# Shaping a minibinder for an mRNA interferase

How does a small helical protein grip a surface where charged and hydrophobic side chains lie side by side? It must cover the greasy groups while offering a partner to any charge it takes out of water. That is the problem posed by our target, an mRNA interferase from Bacillota, to a minibinder of 65 residues. All structures and binding effects here are computed, and none has been tested by experiment.

Target sequence: MNTYKRSPILRGDILYAELGAAAGSEQAGFRPVVVVQNDVGNRYSPTVVVAPLTSNIRKNILPTHVHVGRESGVRPSLVLLEQLRTVDKCRLGDKIGHVNKSVMRRVDAAAAISLGLRSLQKDEV

Starting binder sequence: MTAQEYIAEFKRELNAVGDGQIVPFMERVYEFLEENGPPGSEEIARAMDERAAERHRERFDRLNQ

Structure prediction before any mutation:
Amino acid sequence: MNTYKRSPILRGDILYAELGAAAGSEQAGFRPVVVVQNDVGNRYSPTVVVAPLTSNIRKNILPTHVHVGRESGVRPSLVLLEQLRTVDKCRLGDKIGHVNKSVMRRVDAAAAISLGLRSLQKDEV
Amino acid sequence: MTAQEYIAEFKRELNAVGDGQIVPFMERVYEFLEENGPPGSEEIARAMDERAAERHRERFDRLNQ
């Protein structure tokens, strides 16, 4: 292989990804994901960190769940920031959308909560 | 109608729509679920995800032969 051909992967991109088998409540199989890894990593690493999407939009019961839809170029879906996955770029398929600015702010907040970088918000008092 | 009958009818309709009609069909289903909350929402969501992924899976498999 002398030339590798792939469009750049950017934070906020929505692509199909082969997640493989999963246990329990984990999202599995070939499904859309949002890239949440920083763009330096996206450029230079063979892997990316993603969060899966599900069409089960009634599942939104955690602060780590974010609604996404036509404003980001996809059908109504829920992003599950508590189910972050590292995947090799070879698992990534078609790009189908990109998270808009408003949704990205909510994705950032949900990811920070999921990783313990931000407390669930309570008044200081 | 039982939850199983509803899910079966939904799957038949989903399989019958053309690729260009998938998004409008799913929007109608979301409106219905929002108003009624039918049983089997996880199974319905899984079916919608699988149908929407079909052509993308075919392309992915072809490019990775």

Each step mutates the best design so far, initially the starting binder, and is judged against it.

## Step 1: R59A+L63R

Problem: On binder helix 3, Arg59 forms a salt bridge with target Asp94, while Leu63 has no steady contact. What happens if the arginine moves one turn along?

Solution: Predicted affinity falls sharply, and no reliable pose emerges. Arg63 probably cannot replace the lost bridge, although either mutation could contribute.

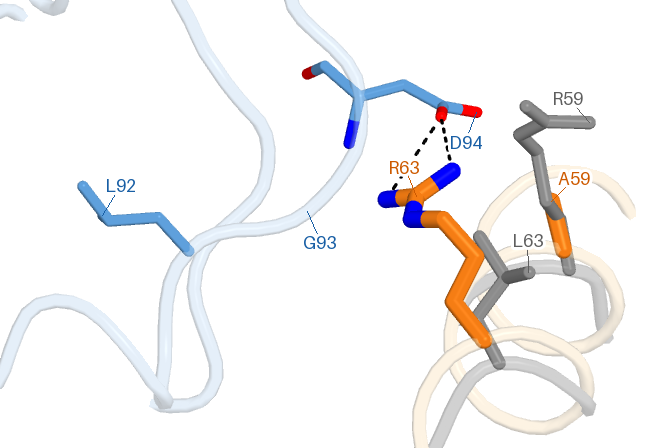
R59A+L63R near target Leu92, Gly93 and Asp94, with old side chains gray, new ones orange and target residues blue. Throughout, dashed lines are the polar contacts of just the one model drawn; the text follows the consensus of the predictions, so the two can differ.

## Step 2: S41Q+R59Y

Problem: Binder Ser41, on helix 3, grazes target Asn56. How does glutamine fare there, with tyrosine replacing the arginine that pairs with target Asp94?

Solution: The pair is predicted to be very damaging, leaving the binder's placement uncertain. Tyrosine cannot form the salt bridge, but this step does not separate the two effects.

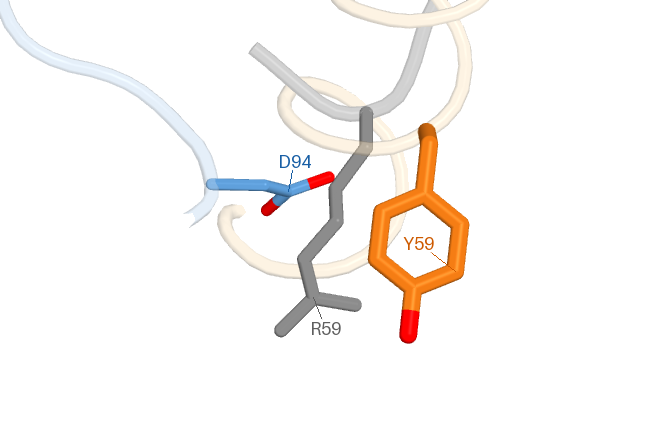
R59Y beside target Asp94, overlaid on the earlier pose.

## Step 3: D49Y

Problem: Binder Asp49, on helix 3, forms salt bridges with target Arg31 and Arg75 and hydrogen bonds with target Ser55. Can tyrosine serve here?

Solution: The variant is predicted to bind far worse. Its contacts are unresolved, but a bulky neutral ring seems a poor substitute for a small carboxylate between two positive charges.

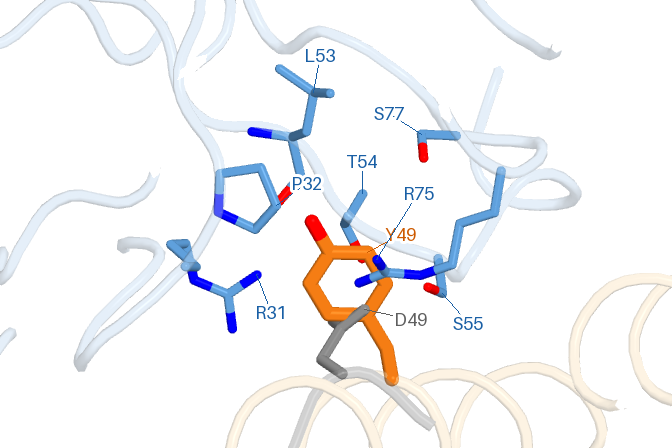
D49Y near target Arg31, Ser55 and Arg75, overlaid on the earlier pose.

## Step 4: S41Q

Problem: Binder Ser41 only brushes target Asn56. What does glutamine do by itself?

Solution: The modelled interface deteriorates severely, with no dependable pose. So faint a contact does not explain this, though the longer side chain may crowd the site. This mutation alone could account for step 2.

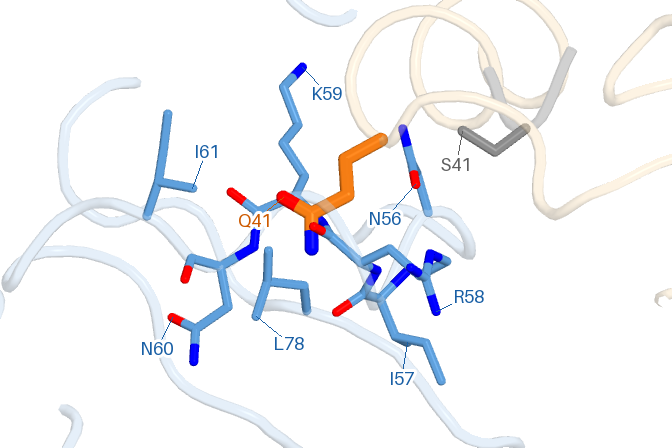
S41Q near target Asn56, Ile57 and Arg58, overlaid on the earlier pose.

## Step 5: H56A

Problem: Binder His56, on helix 3, rests against target Tyr16 and Asp94 and hydrogen bonds to the latter. What follows if it shrinks to alanine?

Solution: Predicted affinity falls steeply, and the binder cannot be placed with confidence. The likely cause is that a methyl group supplies neither the ring's packing nor its hydrogen bond.

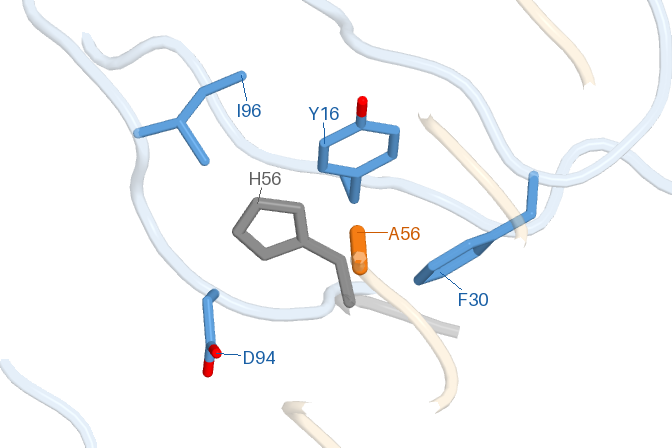
H56A among target Tyr16, Phe30, Asp94 and Ile96.

## Step 6: M26R+R57N

Problem: Binder Met26, on helix 2, has no steady contact. Binder Arg57, on helix 3, pairs with target Glu18 and lies against target Phe30. What do arginine and asparagine bring in their places?

Solution: This variant is predicted to bind much worse, with no clear pose. Asparagine is neutral and probably too short to keep those contacts, though M26R may share the blame.

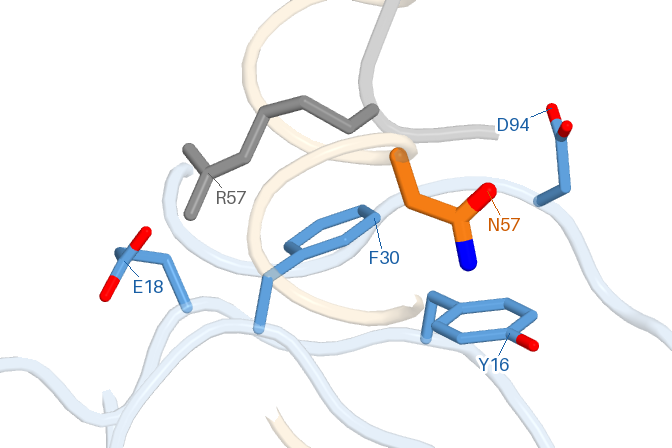
R57N near target Glu18 and Phe30, overlaid on the earlier pose.

## Step 7: A45S

Problem: Binder Ala45, on helix 3, nestles against target Ser55 and Asn56. How does an added hydroxyl suit these polar neighbors?

Solution: It is predicted to be highly damaging. No trustworthy structure shows why, but a hydroxyl in a tight space may lose its water without finding a hydrogen bond in return.

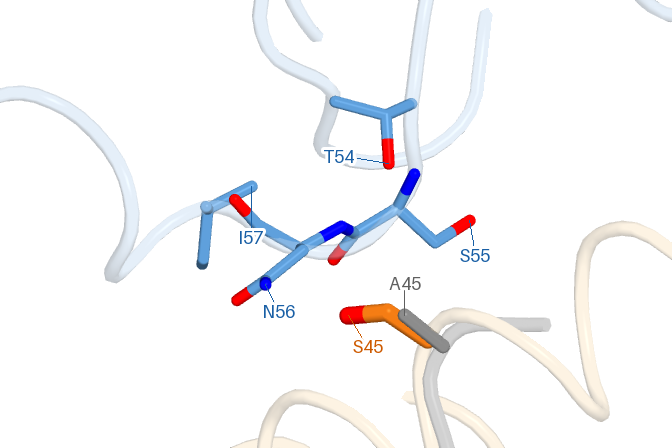
A45S beside target Ser55 and Asn56, overlaid on the earlier pose.

## Step 8: R57W

Problem: Binder Arg57 meets both the charge of target Glu18 and the ring of target Phe30. Would tryptophan suit this spot?

Solution: Predicted affinity falls a long way, and the pose becomes uncertain. Any aromatic packing apparently fails to repay the lost salt bridge and the added bulk.

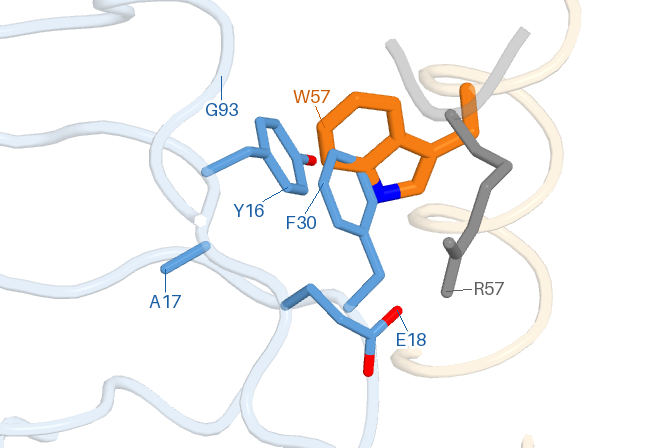
R57W near target Tyr16, Glu18 and Phe30, overlaid on the earlier pose.

## Step 9: A52M+H56R

Problem: On binder helix 3, the backbone of Ala52 hydrogen bonds to target Tyr16, and His56 touches target Tyr16 and Asp94. What comes of lengthening both side chains?

Solution: The modelled interface deteriorates greatly, with no settled arrangement. Arginine could in principle pair with the aspartate, but either long side chain may be hard to accommodate.

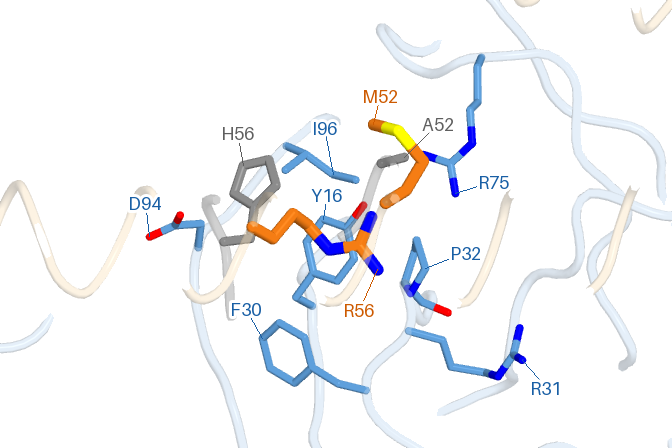
A52M+H56R near target Tyr16, Phe30 and Asp94, overlaid on the earlier pose.

## Step 10: L33W+G37E

Problem: Binder Leu33, on helix 2, hydrogen bonds through its backbone to target Arg58, which binder Gly37 skims from a loop. How does that arginine receive a ring and an acid?

Solution: The variant is predicted to bind worse, and its contacts cannot be assigned. Tryptophan may be too large, or the loop may need glycine's flexibility. The starting binder remains the best design so far.

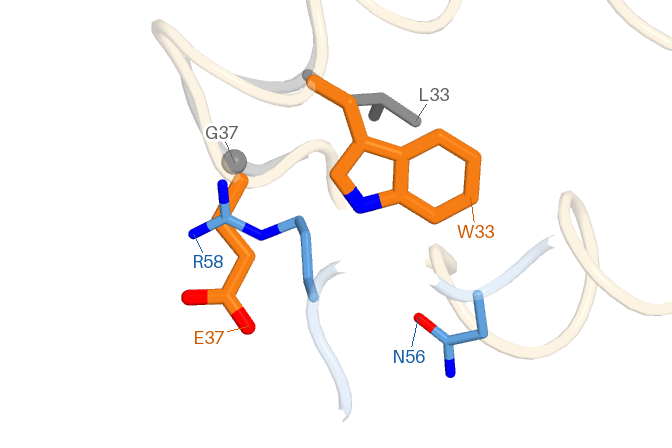
L33W+G37E near target Asn56 and Arg58, overlaid on the earlier pose.

## Step 11: E31D+R57K

Problem: Binder Glu31, on helix 2, has no steady partner, while binder Arg57 engages target Glu18 and Phe30. What happens when both get smaller but keep their charges?

Solution: Predicted affinity rises greatly, and both mutations are carried forward in the new best design so far. Binder Asp31 forms a salt bridge with target Arg70, and binder Lys57 keeps both of the arginine's contacts.

The whole pose also shifts. Binder Val23 now meets target Ile96, and binder Tyr30 and Glu34 lie against target Arg70. In exchange, binder Glu42 loses its hydrogen bond to target Asn56, and binder Ala45 leaves target Ser55 and Asn56. The gain plausibly comes from this new seating, and neither mutation can be credited alone.

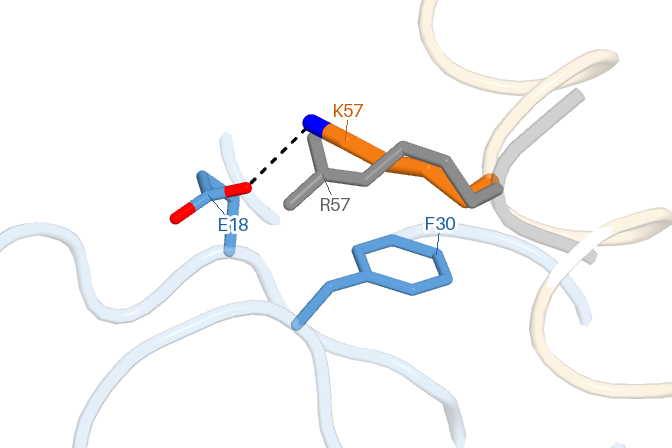
R57K beside target Glu18 and Phe30.

## Step 12: R59A

Problem: In the shifted pose, binder Arg59 still pairs with target Asp94. What does alanine do here as a single mutation?

Solution: It is predicted to be damaging, so arginine stays. Binder Ala59 hardly reaches the aspartate, which suggests that the missing salt bridge is the cost.

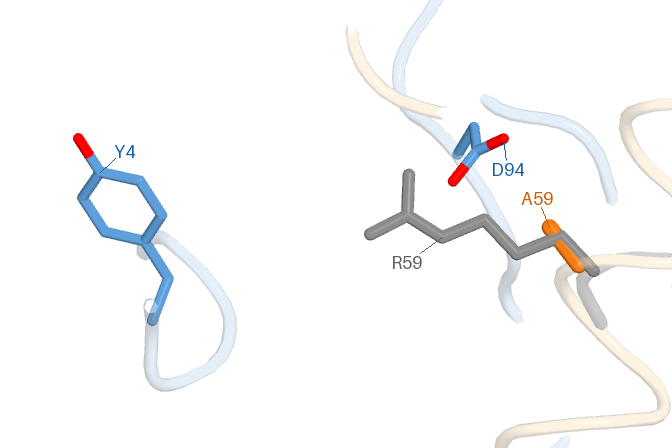
R59A near target Tyr4 and Asp94.

## Step 13: E27Q

Problem: Binder Glu27, on helix 2, forms a salt bridge with target Arg70. How does a neutral amide of similar size compare?

Solution: The mutation is predicted to be advantageous and joins the best design so far. Binder Gln27 hydrogen bonds to both target Arg70 and the backbone of target Gly73. An amide can donate as well as accept hydrogen bonds, and the charge may be dispensable because binder Asp31 already pairs with that arginine.

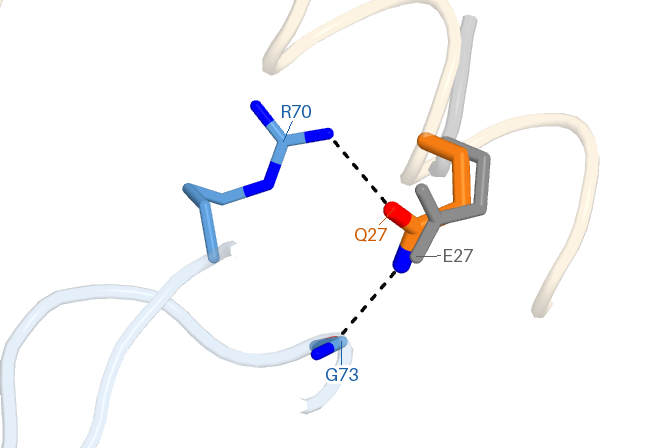
E27Q beside target Arg70 and Gly73.

## Step 14: V23S+E42Y

Problem: Binder Val23, on helix 2, touches target Ile96, and binder Glu42, on helix 3, now pairs with target Arg75. What do serine and tyrosine make of these sites?

Solution: The variant is predicted to bind far worse and has no convincing pose. Serine gives up hydrophobic surface and tyrosine gives up a charge, so either loss could be responsible.

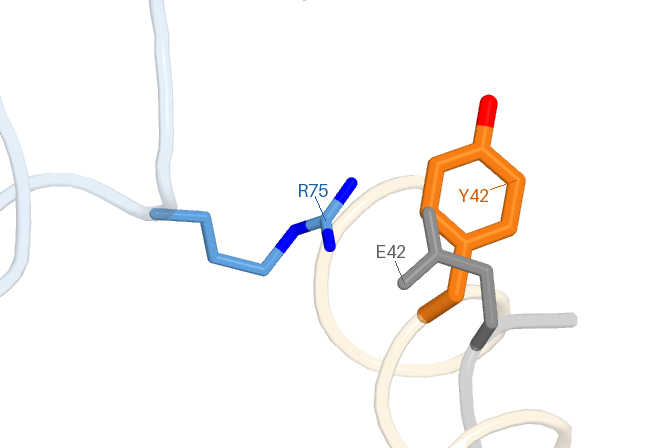
E42Y beside target Arg75, overlaid on the earlier pose.

## Step 15: F60I

Problem: Binder Phe60, on helix 3, sits against target Glu18, Phe30, Arg91, Leu92 and Gly93. How does another hydrophobic side chain fit there?

Solution: Predicted affinity falls heavily, and the binding mode is unclear. Shape probably matters, since short, branched isoleucine cannot span the same surface as a flat ring.

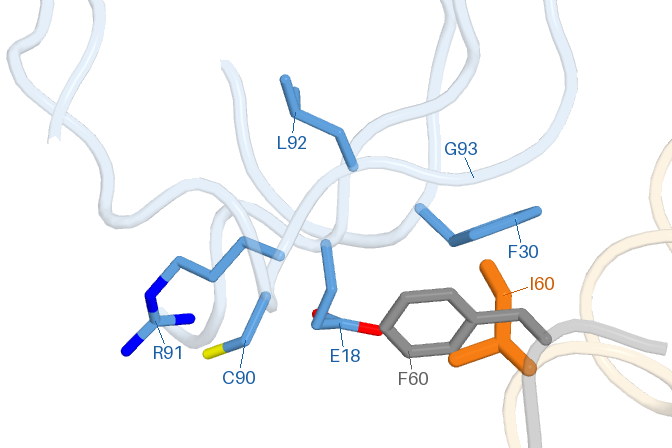
F60I near target Phe30, Arg91, Leu92 and Gly93, overlaid on the earlier pose.

## Step 16: H56Y

Problem: Binder His56 now touches target Tyr16, Phe30, Asp94 and Ile96, still hydrogen bonding to the aspartate. What does a larger ring do?

Solution: The modelled interface deteriorates sharply. Binder Tyr56 keeps the same neighbors but lacks the hydrogen bond. Together with the alanine and arginine variants, this suggests that the site favors a compact ring with a well-placed polar nitrogen.

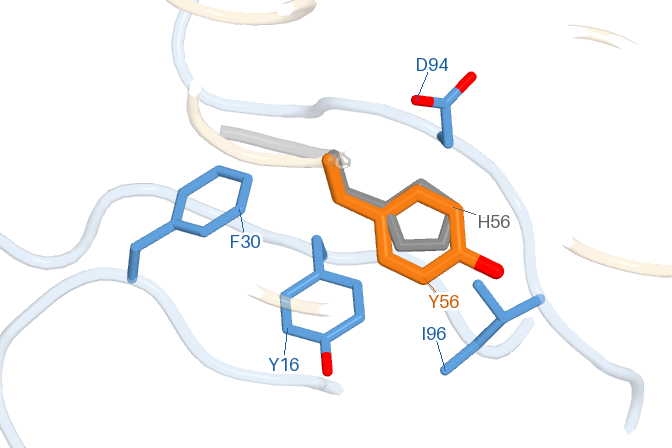
H56Y among target Tyr16, Phe30, Asp94 and Ile96.

## Step 17: K57F

Problem: Binder Lys57 forms a salt bridge with target Glu18 and leans on target Phe30. How does phenylalanine fare beside that ring?

Solution: It is predicted to be severely damaging, with no well-defined pose. As with tryptophan, the likely loss is the positive charge, which lysine and arginine both carry on a flexible chain that also packs.

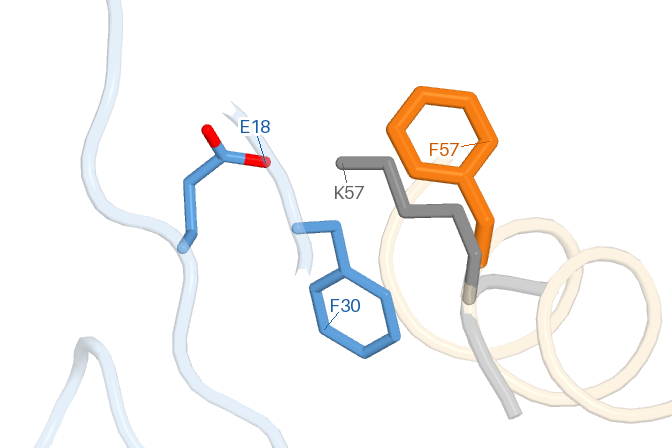
K57F beside target Glu18 and Phe30, overlaid on the earlier pose.

## Step 18: Y30L

Problem: Binder Tyr30, on helix 2, lies against target Arg70 and Arg75. Can leucine fill that role?

Solution: This variant is predicted to bind much worse, and its position is uncertain. An aromatic face can attract arginine's positive charge, an interaction that leucine lacks and that may matter here.

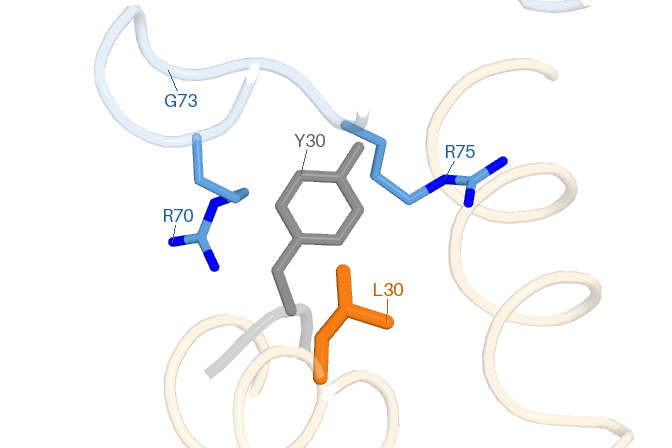
Y30L near target Arg70, Gly73 and Arg75, overlaid on the earlier pose.

## Step 19: A45S+R59K

Problem: Binder Ala45 now rests on target Arg75, and binder Arg59 pairs with target Asp94. What is the effect of two conservative mutations together?

Solution: Predicted affinity falls steeply, and no reliable contacts can be read. Serine is a suspect given step 7, but that involved a different pose, and lysine may also reach the aspartate less well.

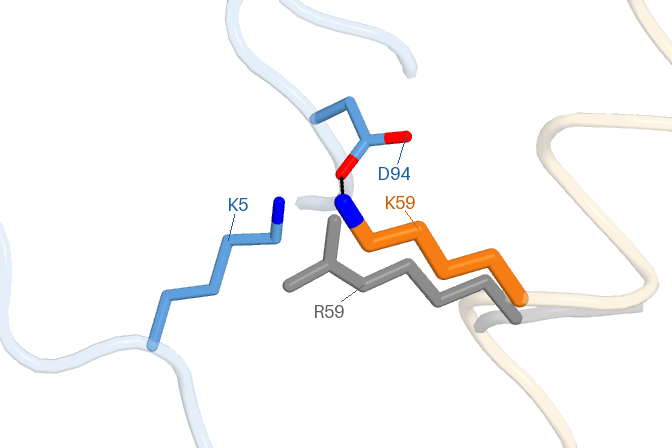
R59K near target Lys5 and Asp94.

## The best design and what the target wants

The best design overall comes from step 13. It carries E27Q+E31D+R57K and is predicted to bind far better than the starting binder, with a confidently modelled interface.

Final binder sequence: MTAQEYIAEFKRELNAVGDGQIVPFMQRVYDFLEENGPPGSEEIARAMDERAAERHKERFDRLNQ

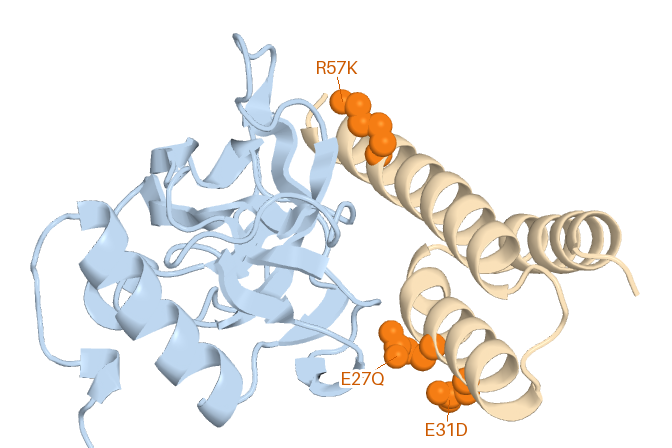
The final complex, with the target pale blue, the binder pale orange and the side chains changed by E27Q+E31D+R57K as orange spheres.

Against the target's strands, the predictions favor close packing combined with matched polar groups. Binder Phe60 supplies a flat ring against target Phe30 and the stretch from Arg91 to Gly93, while binder His56 packs among hydrophobic neighbors and hydrogen bonds to target Asp94. Binder Lys57 and Arg59 offer positive charges to target Glu18 and Asp94, and binder Val23 adds a hydrophobic contact with target Ile96.

Around the target's arginines, the predictions favor acids, an aromatic ring and an amide. Binder Asp31 and Glu34 pair with target Arg70, and binder Glu42 and Asp49 with target Arg75. Binder Tyr30 lies against both arginines, while binder Gln27 links target Arg70 to the backbone of target Gly73.

The predictions argue against aromatic residues at binder position 57, alanine or tyrosine at 56, alanine at 59, and branched aliphatic replacements for the rings at 30 and 60. In the starting pose they also disfavor enlarging binder Ser41, Ala45 or Asp49. Side chains that match this surface in both shape and polarity are expected to serve better than added bulk.